Designing an antibody Fv against small subunit processome component 20 homolog

A lysine near the end of a helix, reached by both antibody chains, marks this site on the small subunit processome component 20 homolog of Cacopsylla melanoneura. All structures and outcomes here come from computer models, and none has been checked by experiment.

Target, possibly one domain of the protein: MCFNWLAALAVKLSADELQSIALSALAPLVREMGTTEEKYADIRQAASEAANYYKKRLGSEVYLKLVATLQQRQDVRKAARKKERAQELIKNPQTAAKRKITKQLKRKEQKKKKMEIIKMKNKHKVK

Starting Fv: VH: EVQLQQSGPELVKPGASVKISCKASGYTFTKAFMNWVKQSHGKSLEWIGDINPSNDYASYNQKFKARATLTVDKSSSTAYMELRSLTSEDSAVYYCVKSSSDYGGNTSFAVWGTGTTVTVSS VL: DIVMTQSPASLAVSLGQRATISCRASKSVLFAGTNYLHWYQQKPGQPPKLLIYLASKLESGVPVRFSGSGSGTDFTLNIHPVEEEDVATYYCQHTLNFIATFGSGTKLEIK

Structure prediction before any mutation:
């Protein structure tokens, strides 16, 4: 749904207007196109389809330069967050330990739910 | 006055290729998409594809994608359509068509070319 | 893919009367507040000519007796009053998502 509005901008704007906003409009599209998890495949495809309108209007050369700029910005942000988390772990080991414990409890609960589902499947399957 | 002057009739053999030209005048060539349309005798119109002359980006109807190539020459304000591996089903009138603009606010087919008759005959 | 269905296939109308031609899209052609639906006139031996764009907007130089209406999937071309020069085949077309598909056409004849 929201990607339809980004596609609408590529459709309705003049060339000059499009050039001025293309980087900002492509940012969420490029972010979703970069996901790898299977559960996001439909969203990746929708983002790719919306981005094709920008490619059609801007051409491959300009489009690829903009995508490269966005990827570099994402890589810089990712490195900065990784550094910040590493510094937090050193300063606040109790907070990191709390997150680890919470994650372990969530895993235990998910395992318990899986075992209940397996039990119900086996009960049904005995017939 | 906007005018799209197409190249003359083509008589070709099956398996051959044809390249049709469309010379544009009366507007800024890079400010509108150029489309190509096929009209078979007794049949409705079929869109082949379009090209953005400002950046050479071409898009195609899936039916024609394997056999059609759209190009432009900005210096002569001329668009070209090449159609390869011709069969008798390709005998038709082919039109170049100027879109109303170079963006999607008005994608209507504003000005049609003179048409080029292609006859594929053994 | 969007299928464009026109009706009727042919139409005979007396001079001065109203001709009504329908076009139905298999999916909505309304996008971001704009109906990407257009109407063309083609006389024998001539290229098509744009009449109405974006459902209801009259192309420059087209007589006001031509009008378009509708939204989404159902569209109508009206010709009133019909004149002798209006004998032609009329096509609807969508251009949603930079893809163009035409209807099969409606022949208009004078009774």
């Amino acid at each position: 749904m929201c990607f339809n509005w980004l596609a609408a901008l590529a459709v309705k704007l003049s060339a000059d207007e499009l050039q001025s906003i293309a980087l900002s409009a492509l940012a969420p599209l490029v972010r979703e196109m970069g996901t790898t998890e299977e559960k996001y495949a439909d969203i990746r495809q929708a983002a790719s389809e919306a981005a094709n309108y920008y490619k059609k209007r801007l051409g491959s050369e300009v489009y690829l330069k903009l995508v490269a700029t966005l990827q570099q910005r994402q890589d810089v942000r990712k490195a900065a967050r990784k550094k910040e988390r590493a510094q937090e772990l050193i300063k606040n080991p109790q907070t990191a330990a709390k997150r680890k414990i919470t994650k372990q409890l969530k895993r235990k609960e998910q395992k318990k739910k899986k075992m209940e589902i397996i039990k119900m499947k086996n009960k049904h399957k005995v017939k | 006055e906007v005018q799209l002057q197409q190249s003359g009739p083509e008589l070709v053999k099956p398996g051959a290729s044809v390249k049709i030209s469309c010379k544009a005048s009366g507007y800024t060539f890079t400010k509108a998409f150029m489309n190509w349309v096929k009209q078979s005798h007794g049949k409705s119109l079929e869109w082949i594809g379009d090209i953005n002359p400002s950046n050479d980006y071409a898009s195609y109807n899936q039916k024609f994608k394997a056999r059609a190539t759209l190009t432009v020459d900005k210096s002569s304000s001329t668009a070209y359509m090449e159609l390869r591996s011709l069969t008798s089903e390709d005998s038709a009138v082919y039109y170049c068509v100027k879109s109303s603009s170079d963006y999607g606010g008005n994608t209507s087919f504003a000005v049609w070319g003179t048409g080029t008759t292609v006859t594929v005959s053994s | 893919d969007i299928v464009m269905t026109q009706s009727p296939a042919s139409l005979a109308v007396s001079l001065g009367q109203r001709a009504t031609i329908s076009c139905r899209a298999s999916k909505s052609v309304l996008f971001a507040g704009t109906n990407y639906l257009h109407w063309y006139q083609q006389k024998p031996g001539q290229p098509p000519k744009l009449l109405i764009y974006l459902a209801s907007k009259l192309e420059s130089g087209v007589p006001v007796r031509f009008s378009g209406s509708g939204s989404g999937t159902d569209f109508t071309l009206n010709i009133h009053p019909v004149e002798e020069e209006d004998v032609a085949t009329y096509y609807c077309q969508h251009t949603l998502n930079f893809i163009a598909t035409f209807g099969s056409g409606t022949k208009l004849e004078i009774k």

Numbering is sequential along each chain; heavy and light denote the binder's residues. The lysine is target K56. It forms a salt bridge with heavy D50, hydrogen-bonds with heavy N52, N55 and S59, and lies against heavy F33, heavy Y57 and light F98. Each candidate is made from the current lead, initially this Fv, and compared with it.

1. Q: Is the candidate with heavy N55A and D102G and light A32I and T34G predicted to bind more strongly than the current lead? A: No, more weakly. Alanine cannot reproduce the hydrogen bonds from heavy N55 to the backbone of target K56 and R57, and glycine lacks the hydroxyl of light T34, which bonds to target K12. Light A32 also bonds to that lysine, through backbone, while heavy D102 has no steady partner. No reliable pose emerges, and the blame cannot be divided.

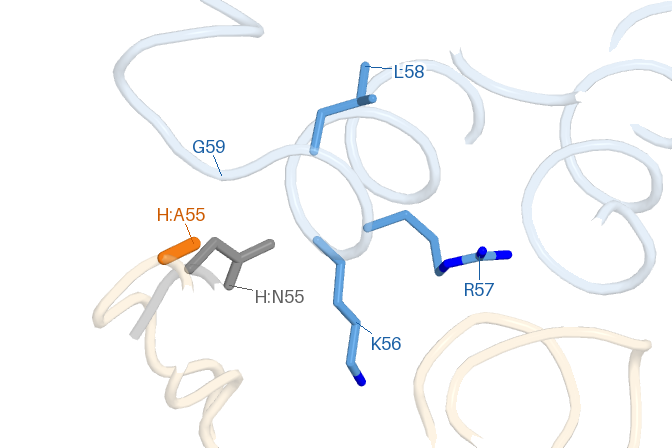
Heavy N55A beside target K56, R57, L58 and G59, with the old side chain gray, the new one orange and target residues blue. In every panel, a dashed line is a polar contact in that particular model; the text goes by what most predictions agree on, which may be fewer bonds.

2. Q: Do heavy Y103S and G104E with light Y36W and N97D give a stronger or weaker predicted binder? A: Weaker. In the lead, heavy Y103 rests on target R57, light N97 hydrogen-bonds to target Y53, and heavy G104 and light Y36 graze target V11. Bulk or charge near that valine may be unwelcome, but the candidate's placement is too uncertain to tell.

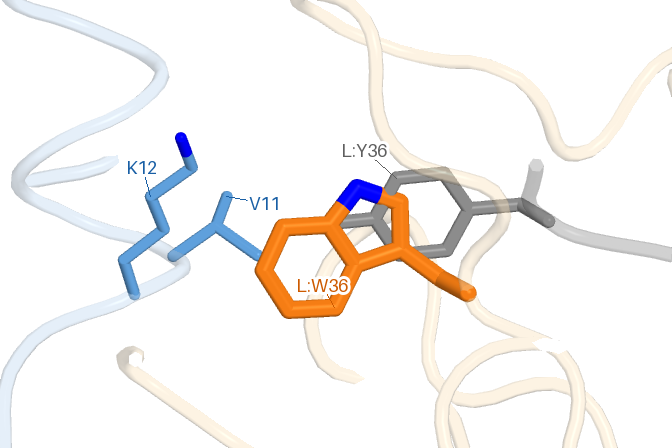
Light Y36W beside target V11 and K12.

3. Q: Do heavy N52G, N55V and S59D with light F31S hurt predicted binding? A: Yes, they hurt it. The heavy substitutions, all in CDR-H2, replace hydrogen-bond partners of target K56, while light F31S removes a ring from target N4, A7 and A8. Losing polar and nonpolar contacts together is a plausible cause, though no dependable pose confirms it.

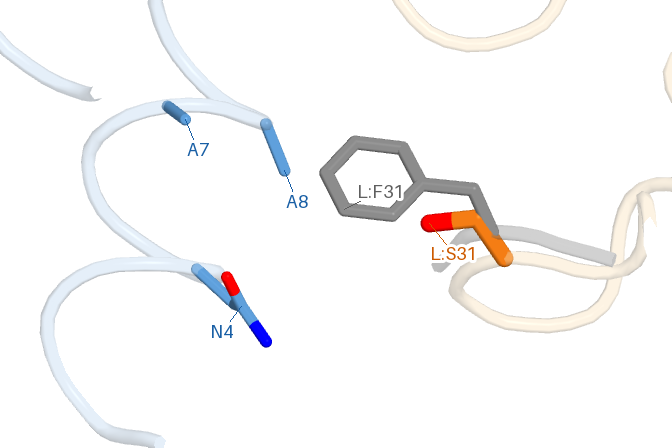
Light F31S, laid onto the earlier pose, beside target N4, A7 and A8.

4. Q: What happens to predicted binding with heavy D102F? A: It is roughly unchanged. The aspartate has no steady contact, whereas the phenylalanine lies against target R57. Heavy Y103 also reaches target S14 and heavy G104 pairs backbones with target K12, but heavy S59 loses its bond to target K56. Gains and losses may cancel, and the starting Fv remains the lead.

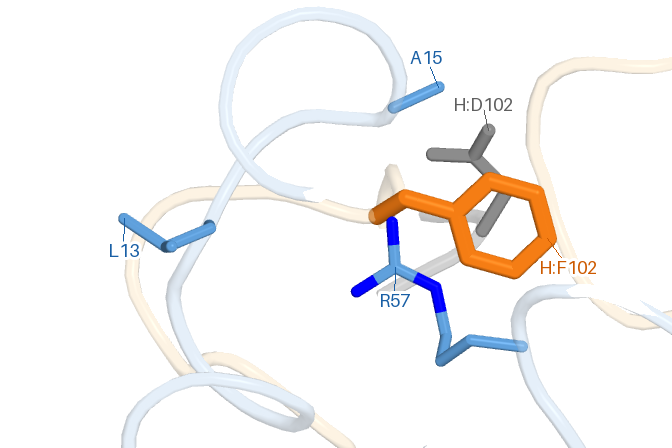
Heavy D102F beside target L13, A15 and R57.

5. Q: Does light F98Q strengthen the modelled hold on the target? A: Yes, it does. In CDR-L3, the phenylalanine touches target V11, Y53 and K56; the glutamine sits against target N52 and Y53. Heavy Y103 gains contact with target S14, while heavy S59 loses its bond to target K56 and light N97 packs less on target Y53. A slimmer, polar side chain may suit this partly polar surface, though the contacts alone do not explain the gain. This candidate becomes the current lead.

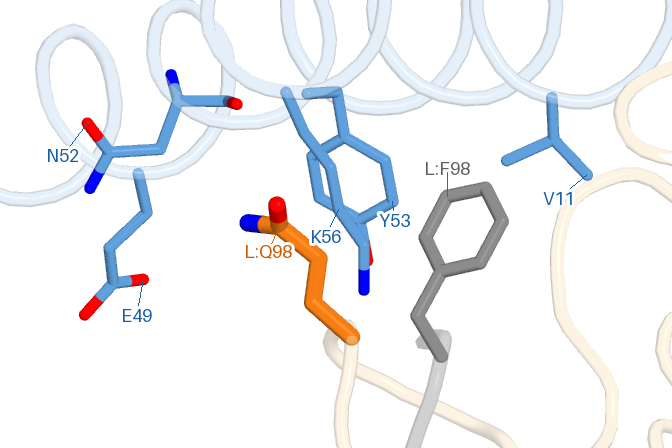
Light F98Q beside target V11, E49, N52, Y53 and K56.

6. Q: Does predicted binding rise after heavy Y57R? A: No, it falls sharply, and the model cannot place the Fv with confidence. The tyrosine lies along target K55 and K56, where a ring can cover the lysines' hydrocarbon stems. Arginine probably forfeits that fit while bringing positive charge to an already positive patch.

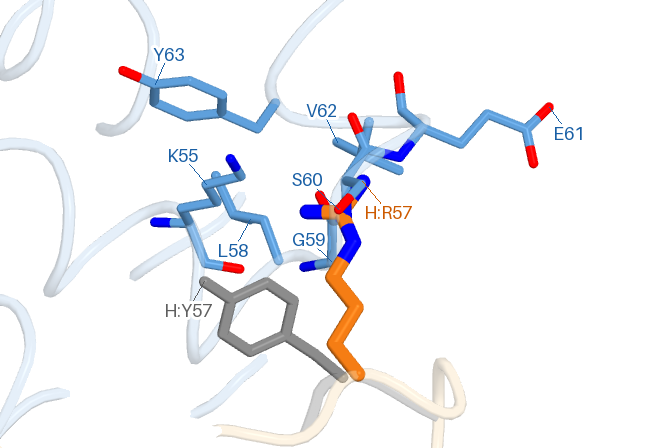
Heavy Y57R, laid onto the earlier pose, beside target K55, L58, G59 and S60.

7. Q: Is the heavy G104Y candidate a stronger predicted binder than the current lead? A: No, a weaker one. The glycine, in CDR-H3, pairs backbones with target K12. Tyrosine shifts that bond to target V11 and lays its ring against target V11, Y53 and K56. The added contact does not pay, perhaps because the loop needs glycine's small size and flexibility to sit well.

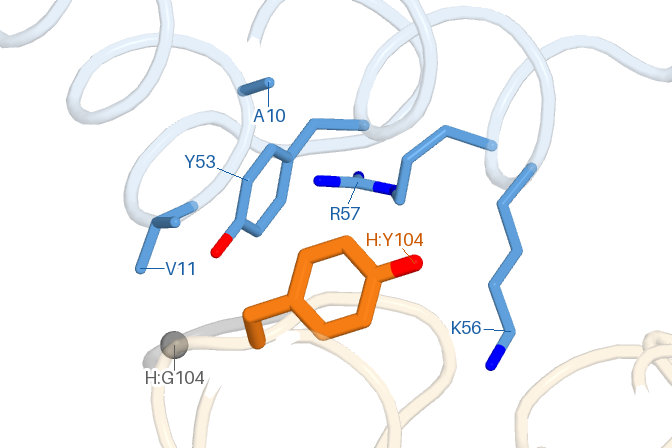
Heavy G104Y, with the old binder laid onto the new pose, beside target V11, Y53 and K56.

8. Q: Do heavy D102T and Y103W with light F31W and Y36F make predicted binding stronger or weaker? A: Weaker. In the lead, heavy D102 makes a backbone hydrogen bond with target R57, heavy Y103 rests on target L13 and S14, light F31 covers target N4, A7 and A8, and light Y36 brushes target V11 and K12. The tryptophans may be too bulky, but without a trustworthy pose that is conjecture.

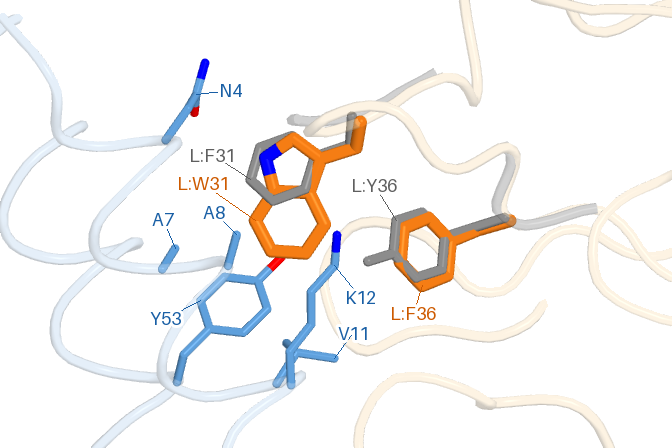
Light F31W and Y36F beside target N4, A7, A8, V11, K12 and Y53.

9. Q: Does light F31L hurt predicted binding? A: No, it helps. Leucine keeps this CDR-L1 position against target N4 and A8 while giving up A7, and light Q98 gains contact with target K56. Alanines make a shallow, nonpolar helix face, and a smaller aliphatic side chain may let the light chain settle on it better than a ring does. The substitution joins light F98Q in the current lead.

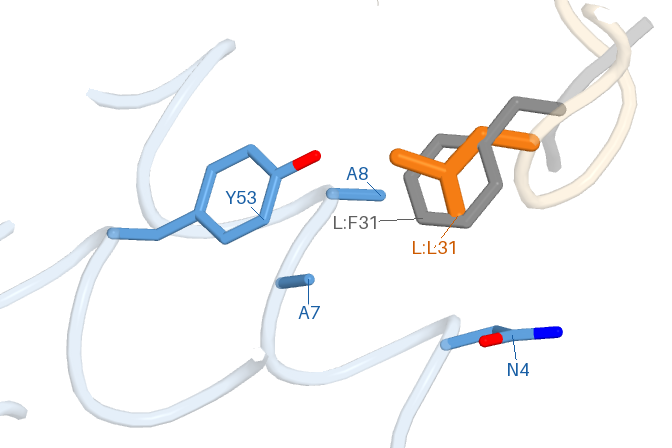
Light F31L beside target N4, A7, A8 and Y53.

10. Q: What happens to modelled binding with heavy T107K? A: It gets much weaker. Threonine only grazes target V11, and lysine presses against it, but the backbone bonds from heavy D102 to target R57 and from heavy G104 to target K12 disappear. The long, charged side chain seems to dislodge CDR-H3.

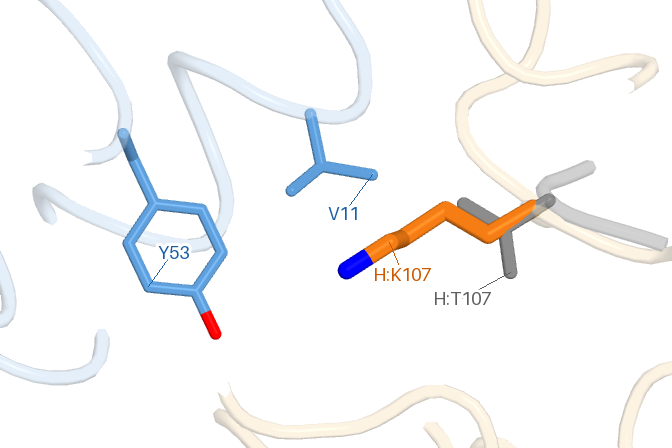
Heavy T107K beside target V11 and Y53.

11. Q: Do heavy N55W and G105N with light L96I strengthen the predicted hold? A: No, it weakens greatly, with no credible pose. Heavy G105 skims target V11 and K12, and light L96 skims target Y53. Heavy N55 does more, bonding to the backbone of target K56 and R57 and nestling against target L58 and G59 at the helix end. Tryptophan is unlikely to fit that role, though its effect is not isolated.

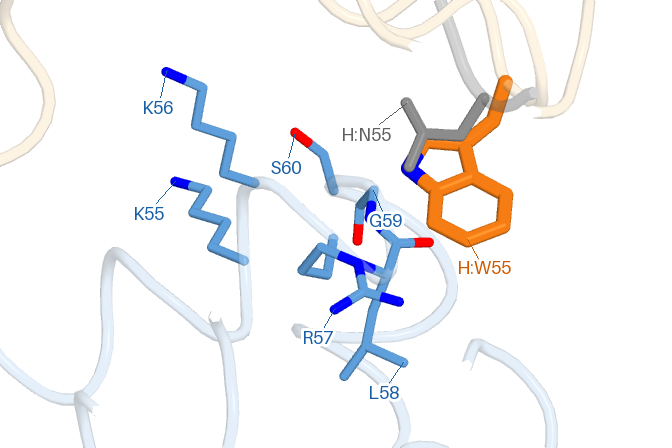
Heavy N55W, laid onto the earlier pose, beside target K56, R57, L58 and G59.

12. Q: Does predicted binding rise after heavy N55Y and G104E with light L31S and L96I? A: No, it falls steeply, and the pose is unresolved. Besides altering the marginal light L96, this candidate replaces the amide at the helix end, the glycine paired with target K12, and the leucine on target N4 and A8. Any of these losses could contribute.

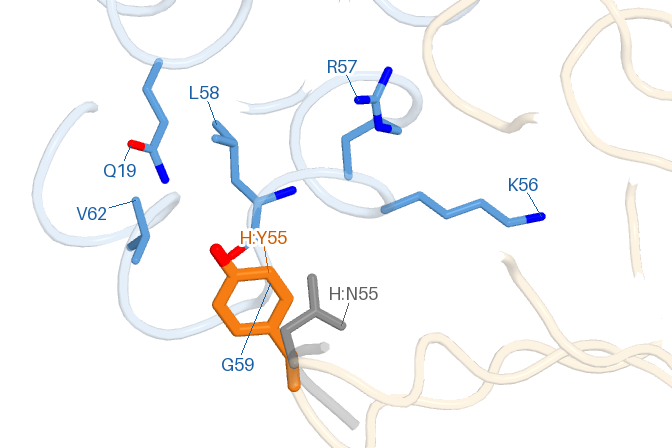
Heavy N55Y, laid onto the earlier pose, beside target K56, R57, L58 and G59.

13. Q: Is the candidate with heavy D102N and Y103D and light L96I a stronger predicted binder than the current lead? A: Yes, stronger. Heavy N102 keeps the backbone bond to target R57, heavy D103 touches target S14 but no longer L13, and light I96 still grazes target Y53. Hydrogen bonds from light T34 to target K12 and from light Q98 to the target Y53 backbone are lost, so the contacts do not explain the gain. The relocated negative charge might suit this basic surface. All three substitutions carry forward.

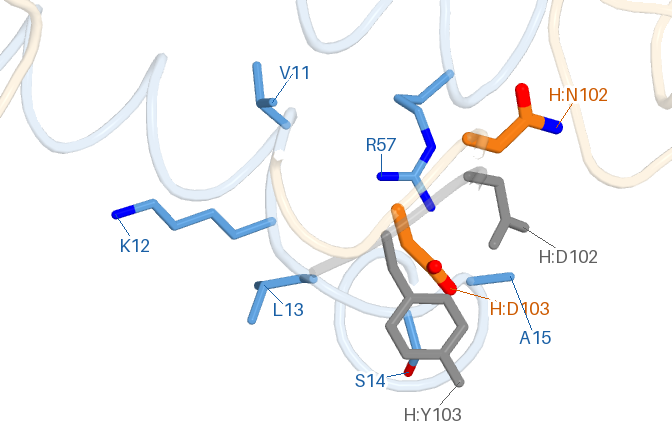
Heavy Y103D and D102N beside target K12, L13, S14 and R57.

14. Q: Do light K27R, T34S, Y36Q and N97R give a stronger or weaker predicted binder? A: Stronger. Light R97 keeps the backbone bond to target Y53 and adds packing and a salt bridge with target E49. Light 27 stays clear of the target, and light 34 and 36 give up faint contacts around target K12. New backbone bonds join heavy G104 to target V11 and light A32 to target N4, which light L31 leaves. The salt bridge is an appealing explanation, but the four substitutions share the credit and enter the current lead together.

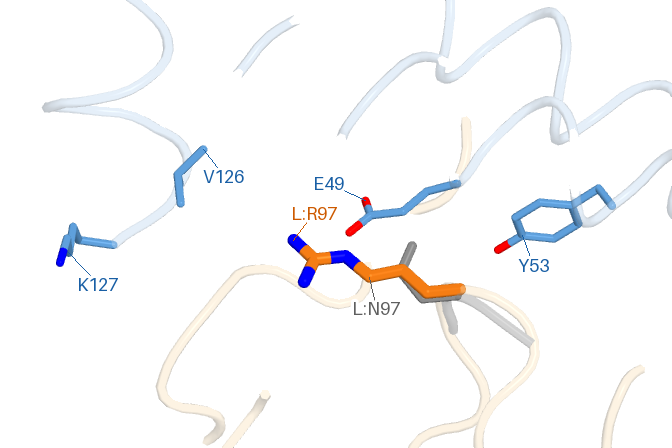
Light N97R beside target E49 and Y53.

15. Q: Do heavy S59T with light L31F and R97Q hurt predicted binding? A: Yes, severely. Neutral light Q97 loses the salt bridge to target E49 and only brushes target Y53. Heavy T59 lacks the serine's hydrogen bond to target K56. Light F31 keeps target A7, V11 and Y53 but leaves A8, and light A32 moves from target N4 and W5 to A8 and K12. The lost polar bonds and the shifted CDR-L1 may both matter.

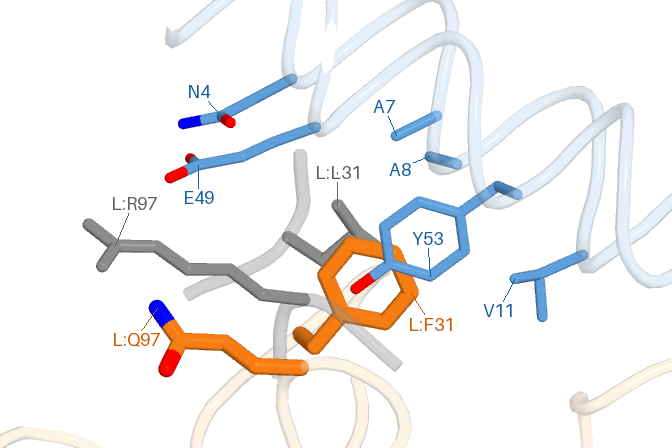
Light L31F and R97Q beside target A7, A8, V11, E49 and Y53.

16. Q: What happens to predicted binding with heavy G105Y, T107Q and S108E and light L31F? A: It gets much weaker. Heavy Y105 trades glycine's backbone bond with target V11 for side-chain contact with target V11 and K12. Heavy Q107 loses a faint touch on target V11, and heavy 108 still has no steady partner. Heavy N102, D103 and G104 lose contacts with target R57, S14 and V11, respectively, suggesting that CDR-H3 is pushed out. Light F31 again leaves target A8 to light A32.

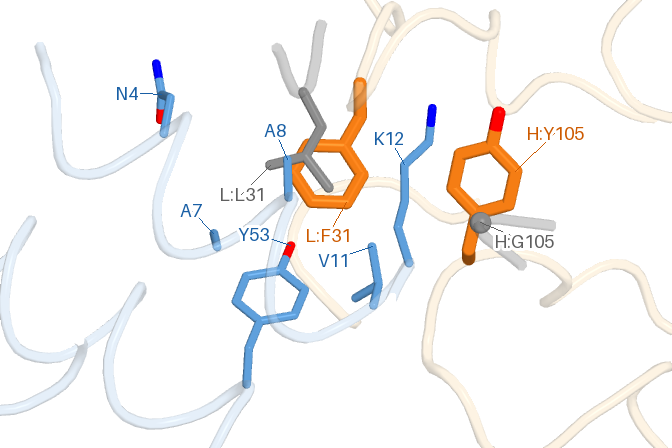
Light L31F and heavy G105Y beside target A7, A8, V11, K12 and Y53.

Candidate 14 is the best overall, with a confidently modelled interface and far better predicted binding than the starting Fv. It carries heavy D102N and Y103D and light K27R, F31L, T34S, Y36Q, L96I, N97R and F98Q.

Final Fv: VH: EVQLQQSGPELVKPGASVKISCKASGYTFTKAFMNWVKQSHGKSLEWIGDINPSNDYASYNQKFKARATLTVDKSSSTAYMELRSLTSEDSAVYYCVKSSSNDGGNTSFAVWGTGTTVTVSS VL: DIVMTQSPASLAVSLGQRATISCRASRSVLLAGSNQLHWYQQKPGQPPKLLIYLASKLESGVPVRFSGSGSGTDFTLNIHPVEEEDVATYYCQHTIRQIATFGSGTKLEIK

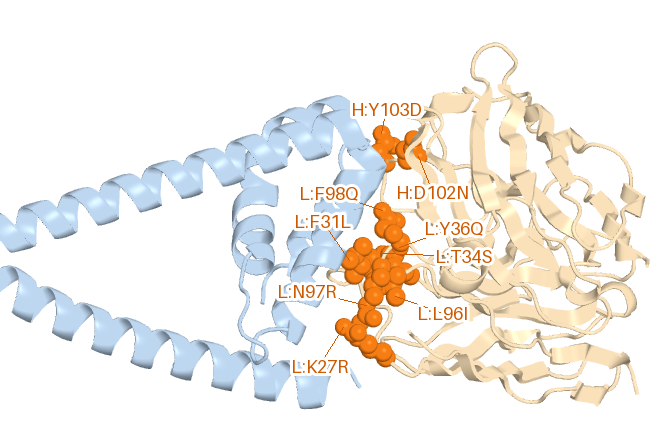
The final complex, with the target pale blue, the binder pale orange and side chains that differ from the start as orange spheres.

The predictions favor keeping the pocket around target K56: an acid at heavy 50, amides at heavy 52 and 55, serine at heavy 59, and aromatic rings at heavy 33 and 57. Only heavy 57 is varied alone, and heavy 33 and 50 are never varied. In CDR-H3, they favor glycines at heavy 104 and 105, whose backbones pair with target V11 and K12, preceded by asparagine and aspartate near target R57 and S14.

On the light chain, single substitutions favor leucine over phenylalanine at 31, on the face around target A7 and A8, and glutamine over phenylalanine at 98, beside target Y53 and K56. Arginine at light 97, facing target E49, has support only from combinations. The models argue against arginine at heavy 57, lysine at heavy 107, and bulky side chains that add contact with target V11 while disturbing the backbone bonds of CDR-H3.